Mutations in a minibinder against a NUDIX domain-containing protein

Target sequence: MSDLIKVGAGVVIIKDGMTLLAKRQGSHAEGCYGSLGGHVEFGESPLDAVKREAREELGIEIGNIVFVSCTNMRKYGKHYIDISFVAEILSGEPTILEPHKIESFGWFPLDNLPSPLFEPVRIALEAVKTGNRYFEVTDL

Starting binder sequence: DEELEALAREVRRSGGRLAVLAAMDDDTLRRLYRYLRRQSPSDRNAILIRIVLMWRNGGSAVFDDAQ

Here is the predicted structure of the unmutated complex.
Amino acid sequence: MSDLIKVGAGVVIIKDGMTLLAKRQGSHAEGCYGSLGGHVEFGESPLDAVKREAREELGIEIGNIVFVSCTNMRKYGKHYIDISFVAEILSGEPTILEPHKIESFGWFPLDNLPSPLFEPVRIALEAVKTGNRYFEVTDL
Amino acid sequence: DEELEALAREVRRSGGRLAVLAAMDDDTLRRLYRYLRRQSPSDRNAILIRIVLMWRNGGSAVFDDAQ
């Protein structure tokens, strides 16, 4: 069972040339700046998963959601398929609702992002910049 | 190009407001994207233009470096 590959779904939030990034804690890639997201649950689409995770993690509703990348992600001691989106906030004010997983969050200019980035976030933004939609990460 | 520089100044003055970009047609956005990227490859408004075009085109917008 430890060798099963899961599907993760993530969403990079954009507002007025800024992106919302959350400093990860309590799990893999601790200390990295990540987007919102999690595992896709049974019976759920990746699109439904990012909407659900945005509510659960920061209490926001997202919309104008567009697919940007699919990654065979082998990193951080994990192997999963990452489906990444870009979206905007439709309503709600970001509030940390899962403090055991999120240390802090902030808005960062798209041309001055903090380090280190959680790799799926870097890839999603690279997909936007280049138009490449499929990525391989081989760092297990 | 004086037209593209005037547009670039307007976008920068707005702080990257989506409404300003959304008022431009796709051809204008693609031309402005190439203009801004030549000045600064990591320009935040160039990145935002790509996102606007993807939103408009159902996530199917394709850019090459020559555009």

The site spans target strands bearing I14, V66, V86 and E88, loops bearing D16, N64 and D111, and the helix from E126 to T130. The 67-residue binder initially meets it mainly through helix 4. All structures and binding changes come from computational assessment of predicted interfaces, not from measurement. Each mutant is built on and compared with the parent sequence, the best design up to that point. Residues belong to the binder unless marked as the target's.

A61P is predicted to be neutral. Proline at this loop position rests against target R133, which alanine only grazes, but the closer contact brings no evident advantage and the parent sequence stays.

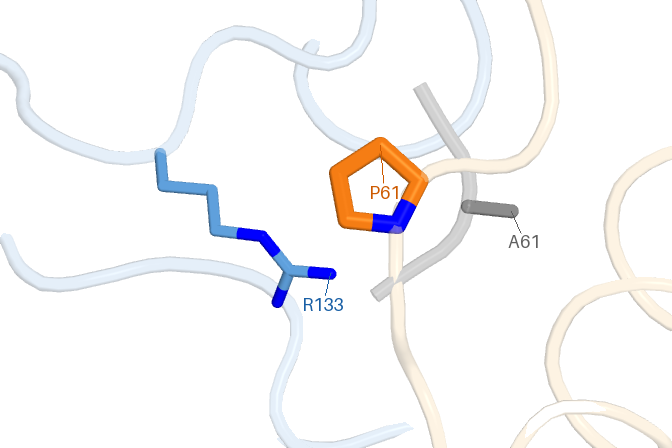
A61P beside target R133, with the old side chain gray, the new one orange and target residues blue. In every panel, a dashed line is a polar contact in that particular model; the text counts only contacts that most of the models share.

I47M with R50L is predicted to be deleterious. In the parent's helix 4, I47 packs against target L110 and K129, while R50 hydrogen-bonds to the backbone of target V128 and K129. The mutant cannot be placed reliably. Leucine's inability to make those bonds may contribute, though the mutations are not separated.

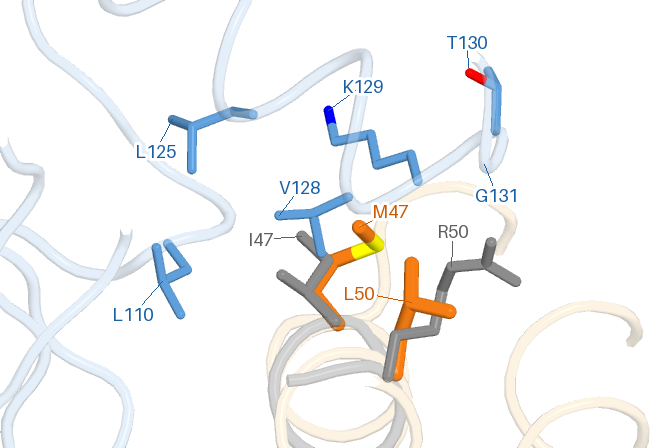
I47M and R50L laid onto the parent's pose, near target L110, V128 and K129.

Together, G16K, L18D and W55R are predicted to be beneficial, and all are kept. In helix 4, R55 retains tryptophan's hydrogen bond to the backbone of target N64 and exchanges packing on target V86 for a salt bridge with target E88. D18, in helix 2, forms hydrogen bonds with target D16, which leucine hardly reached, while K16 stays peripheral. The new polar contacts plausibly outweigh the repulsion between D18 and target D16 and E88.

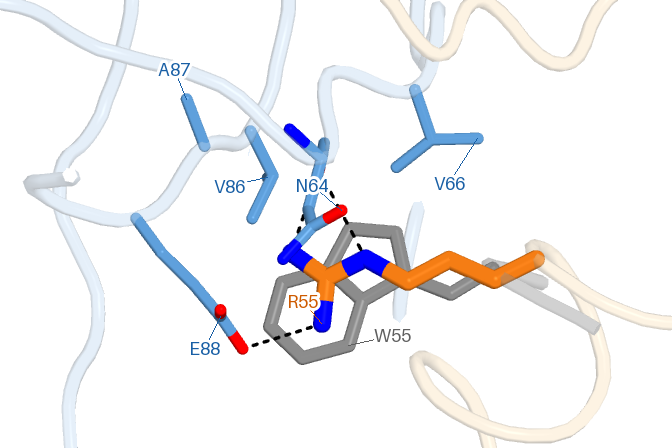
W55R with target N64, V66, V86 and E88.

S42R is predicted to be helpful and joins the parent sequence. Both loop residues only brush target D111, so direct contacts do not explain the gain. Elsewhere, M54 gains packing on target V128 and D65 on target L90.

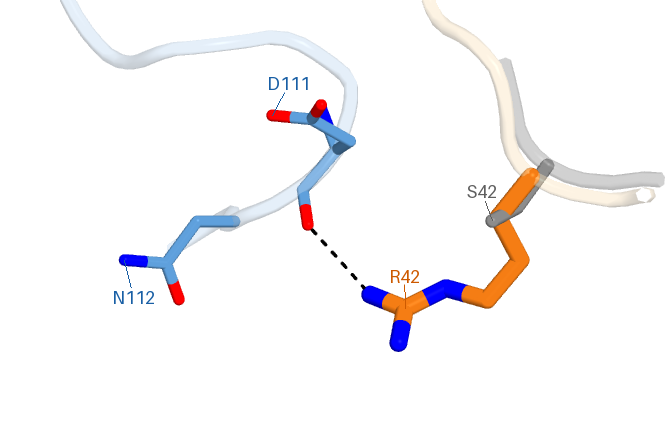
S42R near target D111 and N112.

The combination of I47Q, L48F and F63L is predicted to be strongly deleterious, and yields no dependable pose. It puts a polar amide where I47 meets target L110 and K129, and a bulky ring where L48 lies against target D16 and G17. It also shrinks loop residue F63, which packs on target L47, I65 and F85. Any of these could disturb the fit.

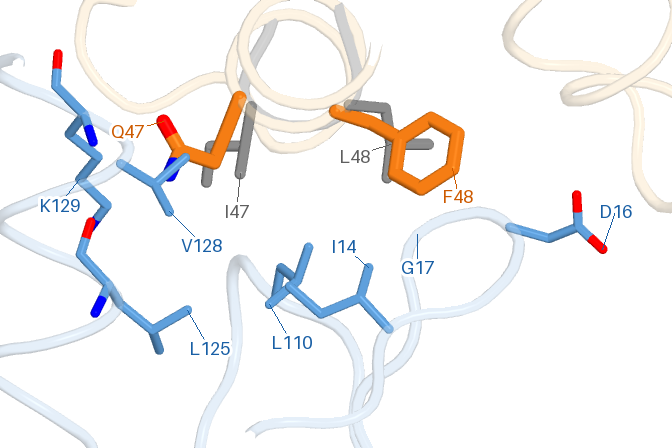
I47Q and L48F laid onto the parent's pose, near target D16, G17, L110 and K129.

R17W, D18Q and R44L are jointly predicted to be very harmful. In the parent, R17 and D18 hold target D16, and R44 in helix 4 lies across target G17, L110 and D111. The mutant's placement is uncertain, but losing both arginines near these acidic loops may be unfavorable.

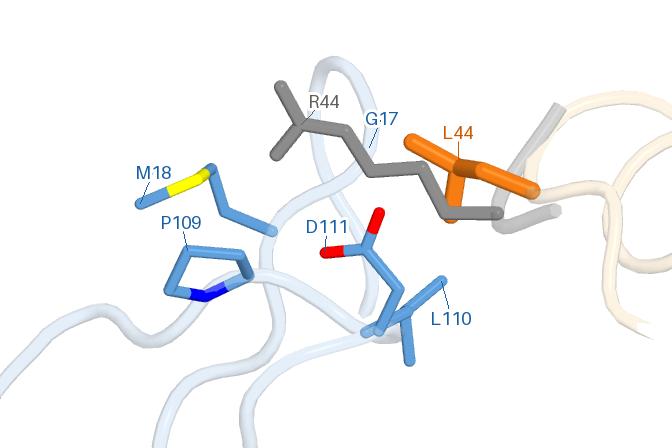
R44L near target G17, L110 and D111.

K16M, Y33W and R42F are predicted to be strongly deleterious as a set. F42 finds packing on target K129, but W33 in helix 3 makes no lasting contact and M16 remains marginal. R44 leaves target L110, and A61 loses its backbone hydrogen bond with target F67, suggesting that the added hydrophobic contact is poor compensation.

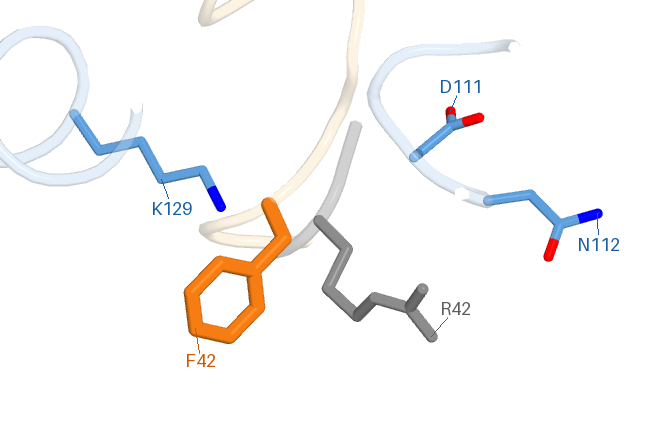
R42F with target D111, N112 and K129.

R17K alone is predicted to be harmful. Lysine preserves the charge, the packing on target D16 and the backbone hydrogen bond to it. The cost may be indirect, since R44, L48 and M54 lose packing on target G17, D16 and V128, respectively.

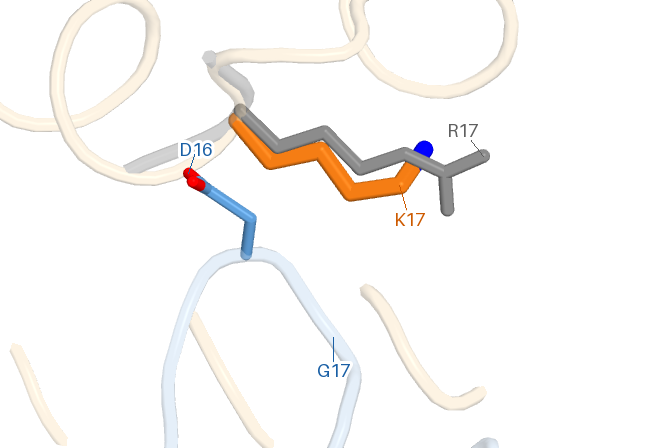
R17K beside target D16 and G17.

The mutant carrying K16R, R50A and R55K is predicted to be highly deleterious, with no reliable binding geometry. Position 16 is peripheral in the parent, but alanine cannot reproduce the hydrogen bond from R50 to the backbone of target V128. The shorter lysine may also struggle to span target N64 and E88 as R55 does.

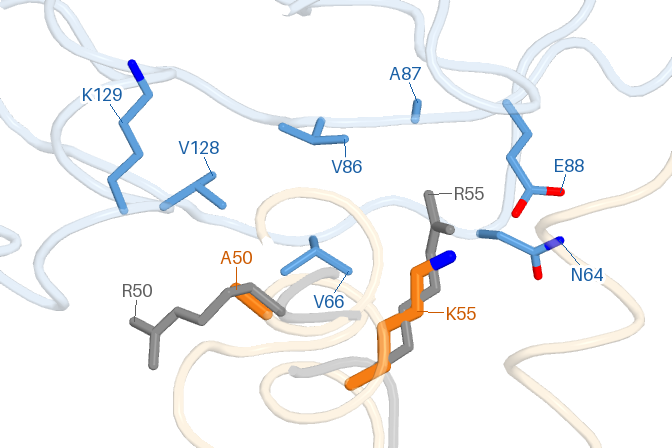
R50A and R55K near target N64, E88, V128 and K129.

G15K with R44S is predicted to be beneficial, and this mutant becomes the parent sequence. Loop residue K15, like glycine, scarcely meets target D16. S44 still packs on target L110 and now hydrogen-bonds with target D111, suggesting that a small polar residue suits this spot. Y33 and R37 also gain hydrogen bonds to the backbone of target K129.

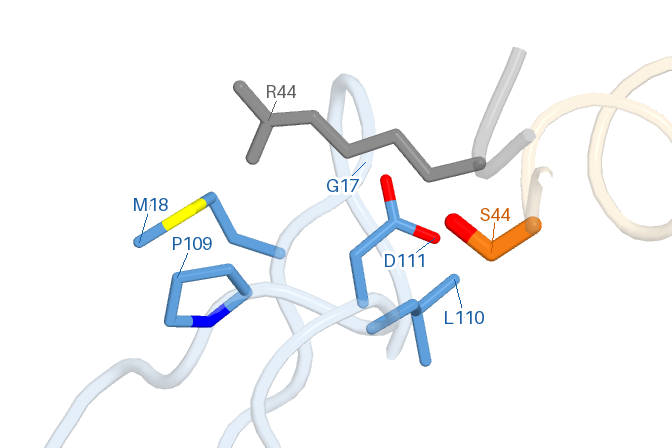
R44S with target G17, L110 and D111.

D18Q, I47F and N57S together are predicted to be very harmful. F47 adds target I14 and L110 to isoleucine's contacts with target L125, V128 and K129, yet Y33 and R37 lose their bonds to target K129, perhaps because the ring alters how the binder sits. Q18 relieves the charge repulsion but loses packing on target D16. Neither residue at position 57 steadily engages the target.

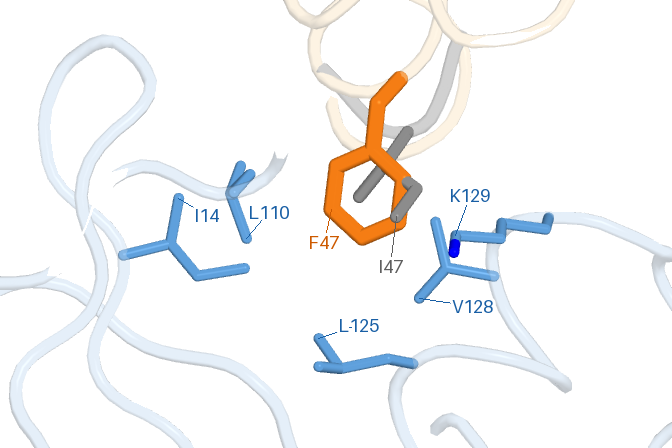
I47F among target I14, L110, L125, V128 and K129.

I47G by itself is predicted to be deleterious. Glycine gives up the packing on target L125, V128 and K129, and Y33 and P41 lose hydrogen bonds to target K129. A new salt bridge from R42 to target E126 apparently does not cover these losses.

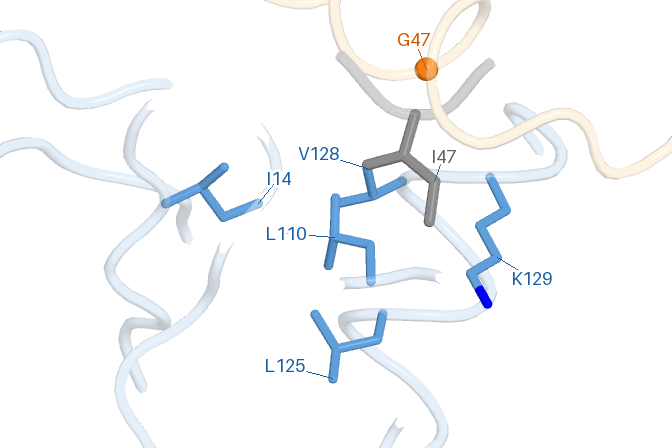
I47G near target L125, V128 and K129.

I47G combined with L48K and V62L is predicted to be strongly harmful, and no pose is trustworthy. Besides stripping position 47, it puts a charge where L48 packs on target G17, which may be costly to bury. Loop residue V62 only skims target I65 and V66 in the parent.

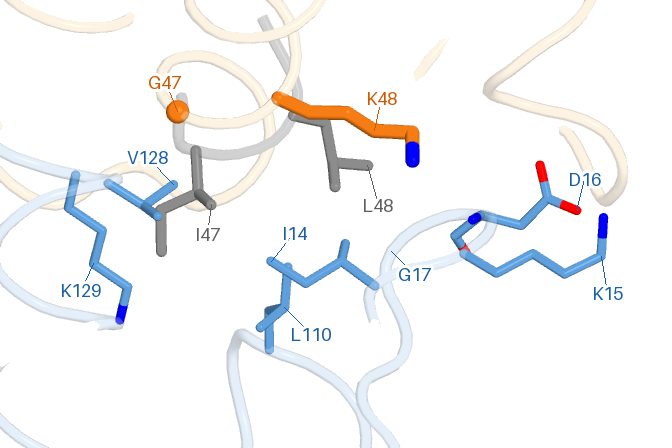
I47G and L48K near target G17, L110, V128 and K129.

R37N, A46V and L48I are collectively predicted to be highly deleterious. The shorter N37 loses arginine's hydrogen bond and packing with target K129, and V46 loses alanine's contact with the same residue. I48 keeps target G17 and adds target L110, so the weakened hold on the target helix seems the likelier cause.

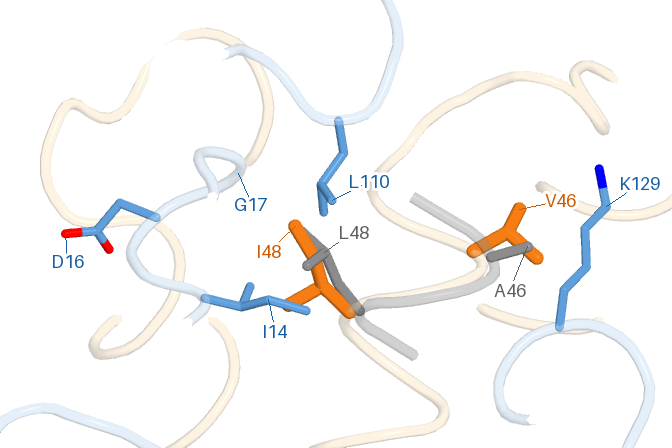
A46V and L48I near target G17, L110 and K129.

R17K, I47G and V62P together are predicted to be beneficial and are carried forward. The binder shifts: K17 reaches target G17 as well as D16, L48 packs on target L110, and R42 pairs with target E126. G47 and P62 make little or no contact. That salt bridge also forms with I47G alone, so it cannot explain the gain by itself. R17K and I47G were each unfavorable singly, R17K in an earlier parent, so the benefit appears to depend on context, possibly including proline stiffening the loop.

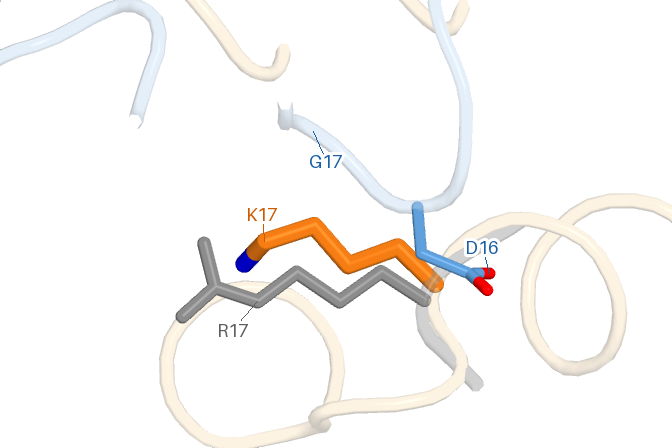
R17K with target D16 and G17.

R55L is predicted to be strongly deleterious. Leucine packs on target N64 and V66, but forfeits both the hydrogen bond to the backbone of target N64 and the salt bridge with target E88. This single mutation suggests that arginine's polar end matters more here than hydrophobic contact.

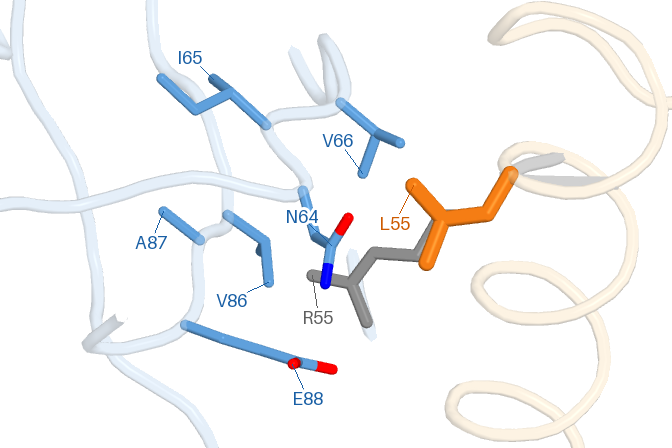
R55L near target N64, V66 and E88.

R42N, D43T and R50N are predicted to be harmful in combination. N50 hydrogen-bonds to the backbone of target V128 and K129, whereas R50 now packs on target G131, near the like-charged target R133. However, N42 loses the salt bridge with target E126, and L48 leaves target L110, which may outweigh the new bonds. T43 stays at the margin.

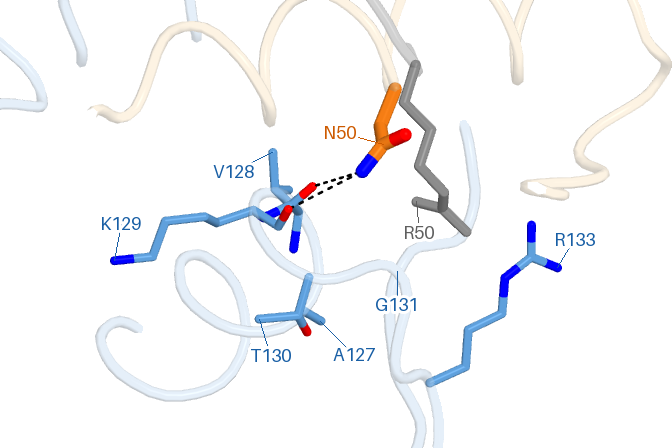
R50N near target V128, K129, G131 and R133.

The best design carries G15K, G16K, R17K, L18D, S42R, R44S, I47G, W55R and V62P. It has a confidently modelled interface and is predicted to bind much better than the starting binder.

Best binder sequence: DEELEALAREVRRSKKKDAVLAAMDDDTLRRLYRYLRRQSPRDSNAGLIRIVLMRRNGGSAPFDDAQ

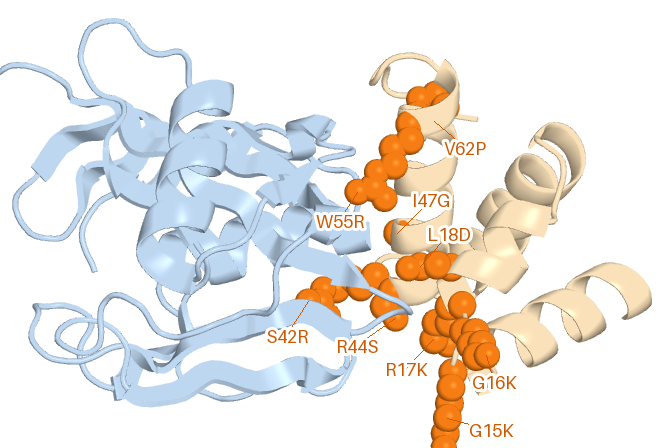
The final complex, with the target pale blue, the binder pale orange and side chains that differ from the start as orange spheres.

Against this target, the predictions favor a hydrophobic center on helix 4 with polar contacts around it. L48 covers target G17 and L110, I51 meets target V86 and V128, and M54 meets target V66, although positions 51 and 54 are never varied. The clearest preference is for arginine at position 55, linking target N64 and E88. With less certainty, the predictions favor long basic side chains at 37 and 42, reaching the backbone of target K129 and T130 and the charge of target E126. They also favor a small polar residue at 44, and a basic residue at 17 with aspartate at 18 against target D16.

They disfavor leucine at 55, and glycine at 47 without its accompanying mutations. Every mutant that replaces L48 or R50, or introduces an aromatic residue, is also predicted to be deleterious, although each carries other mutations that may share the blame.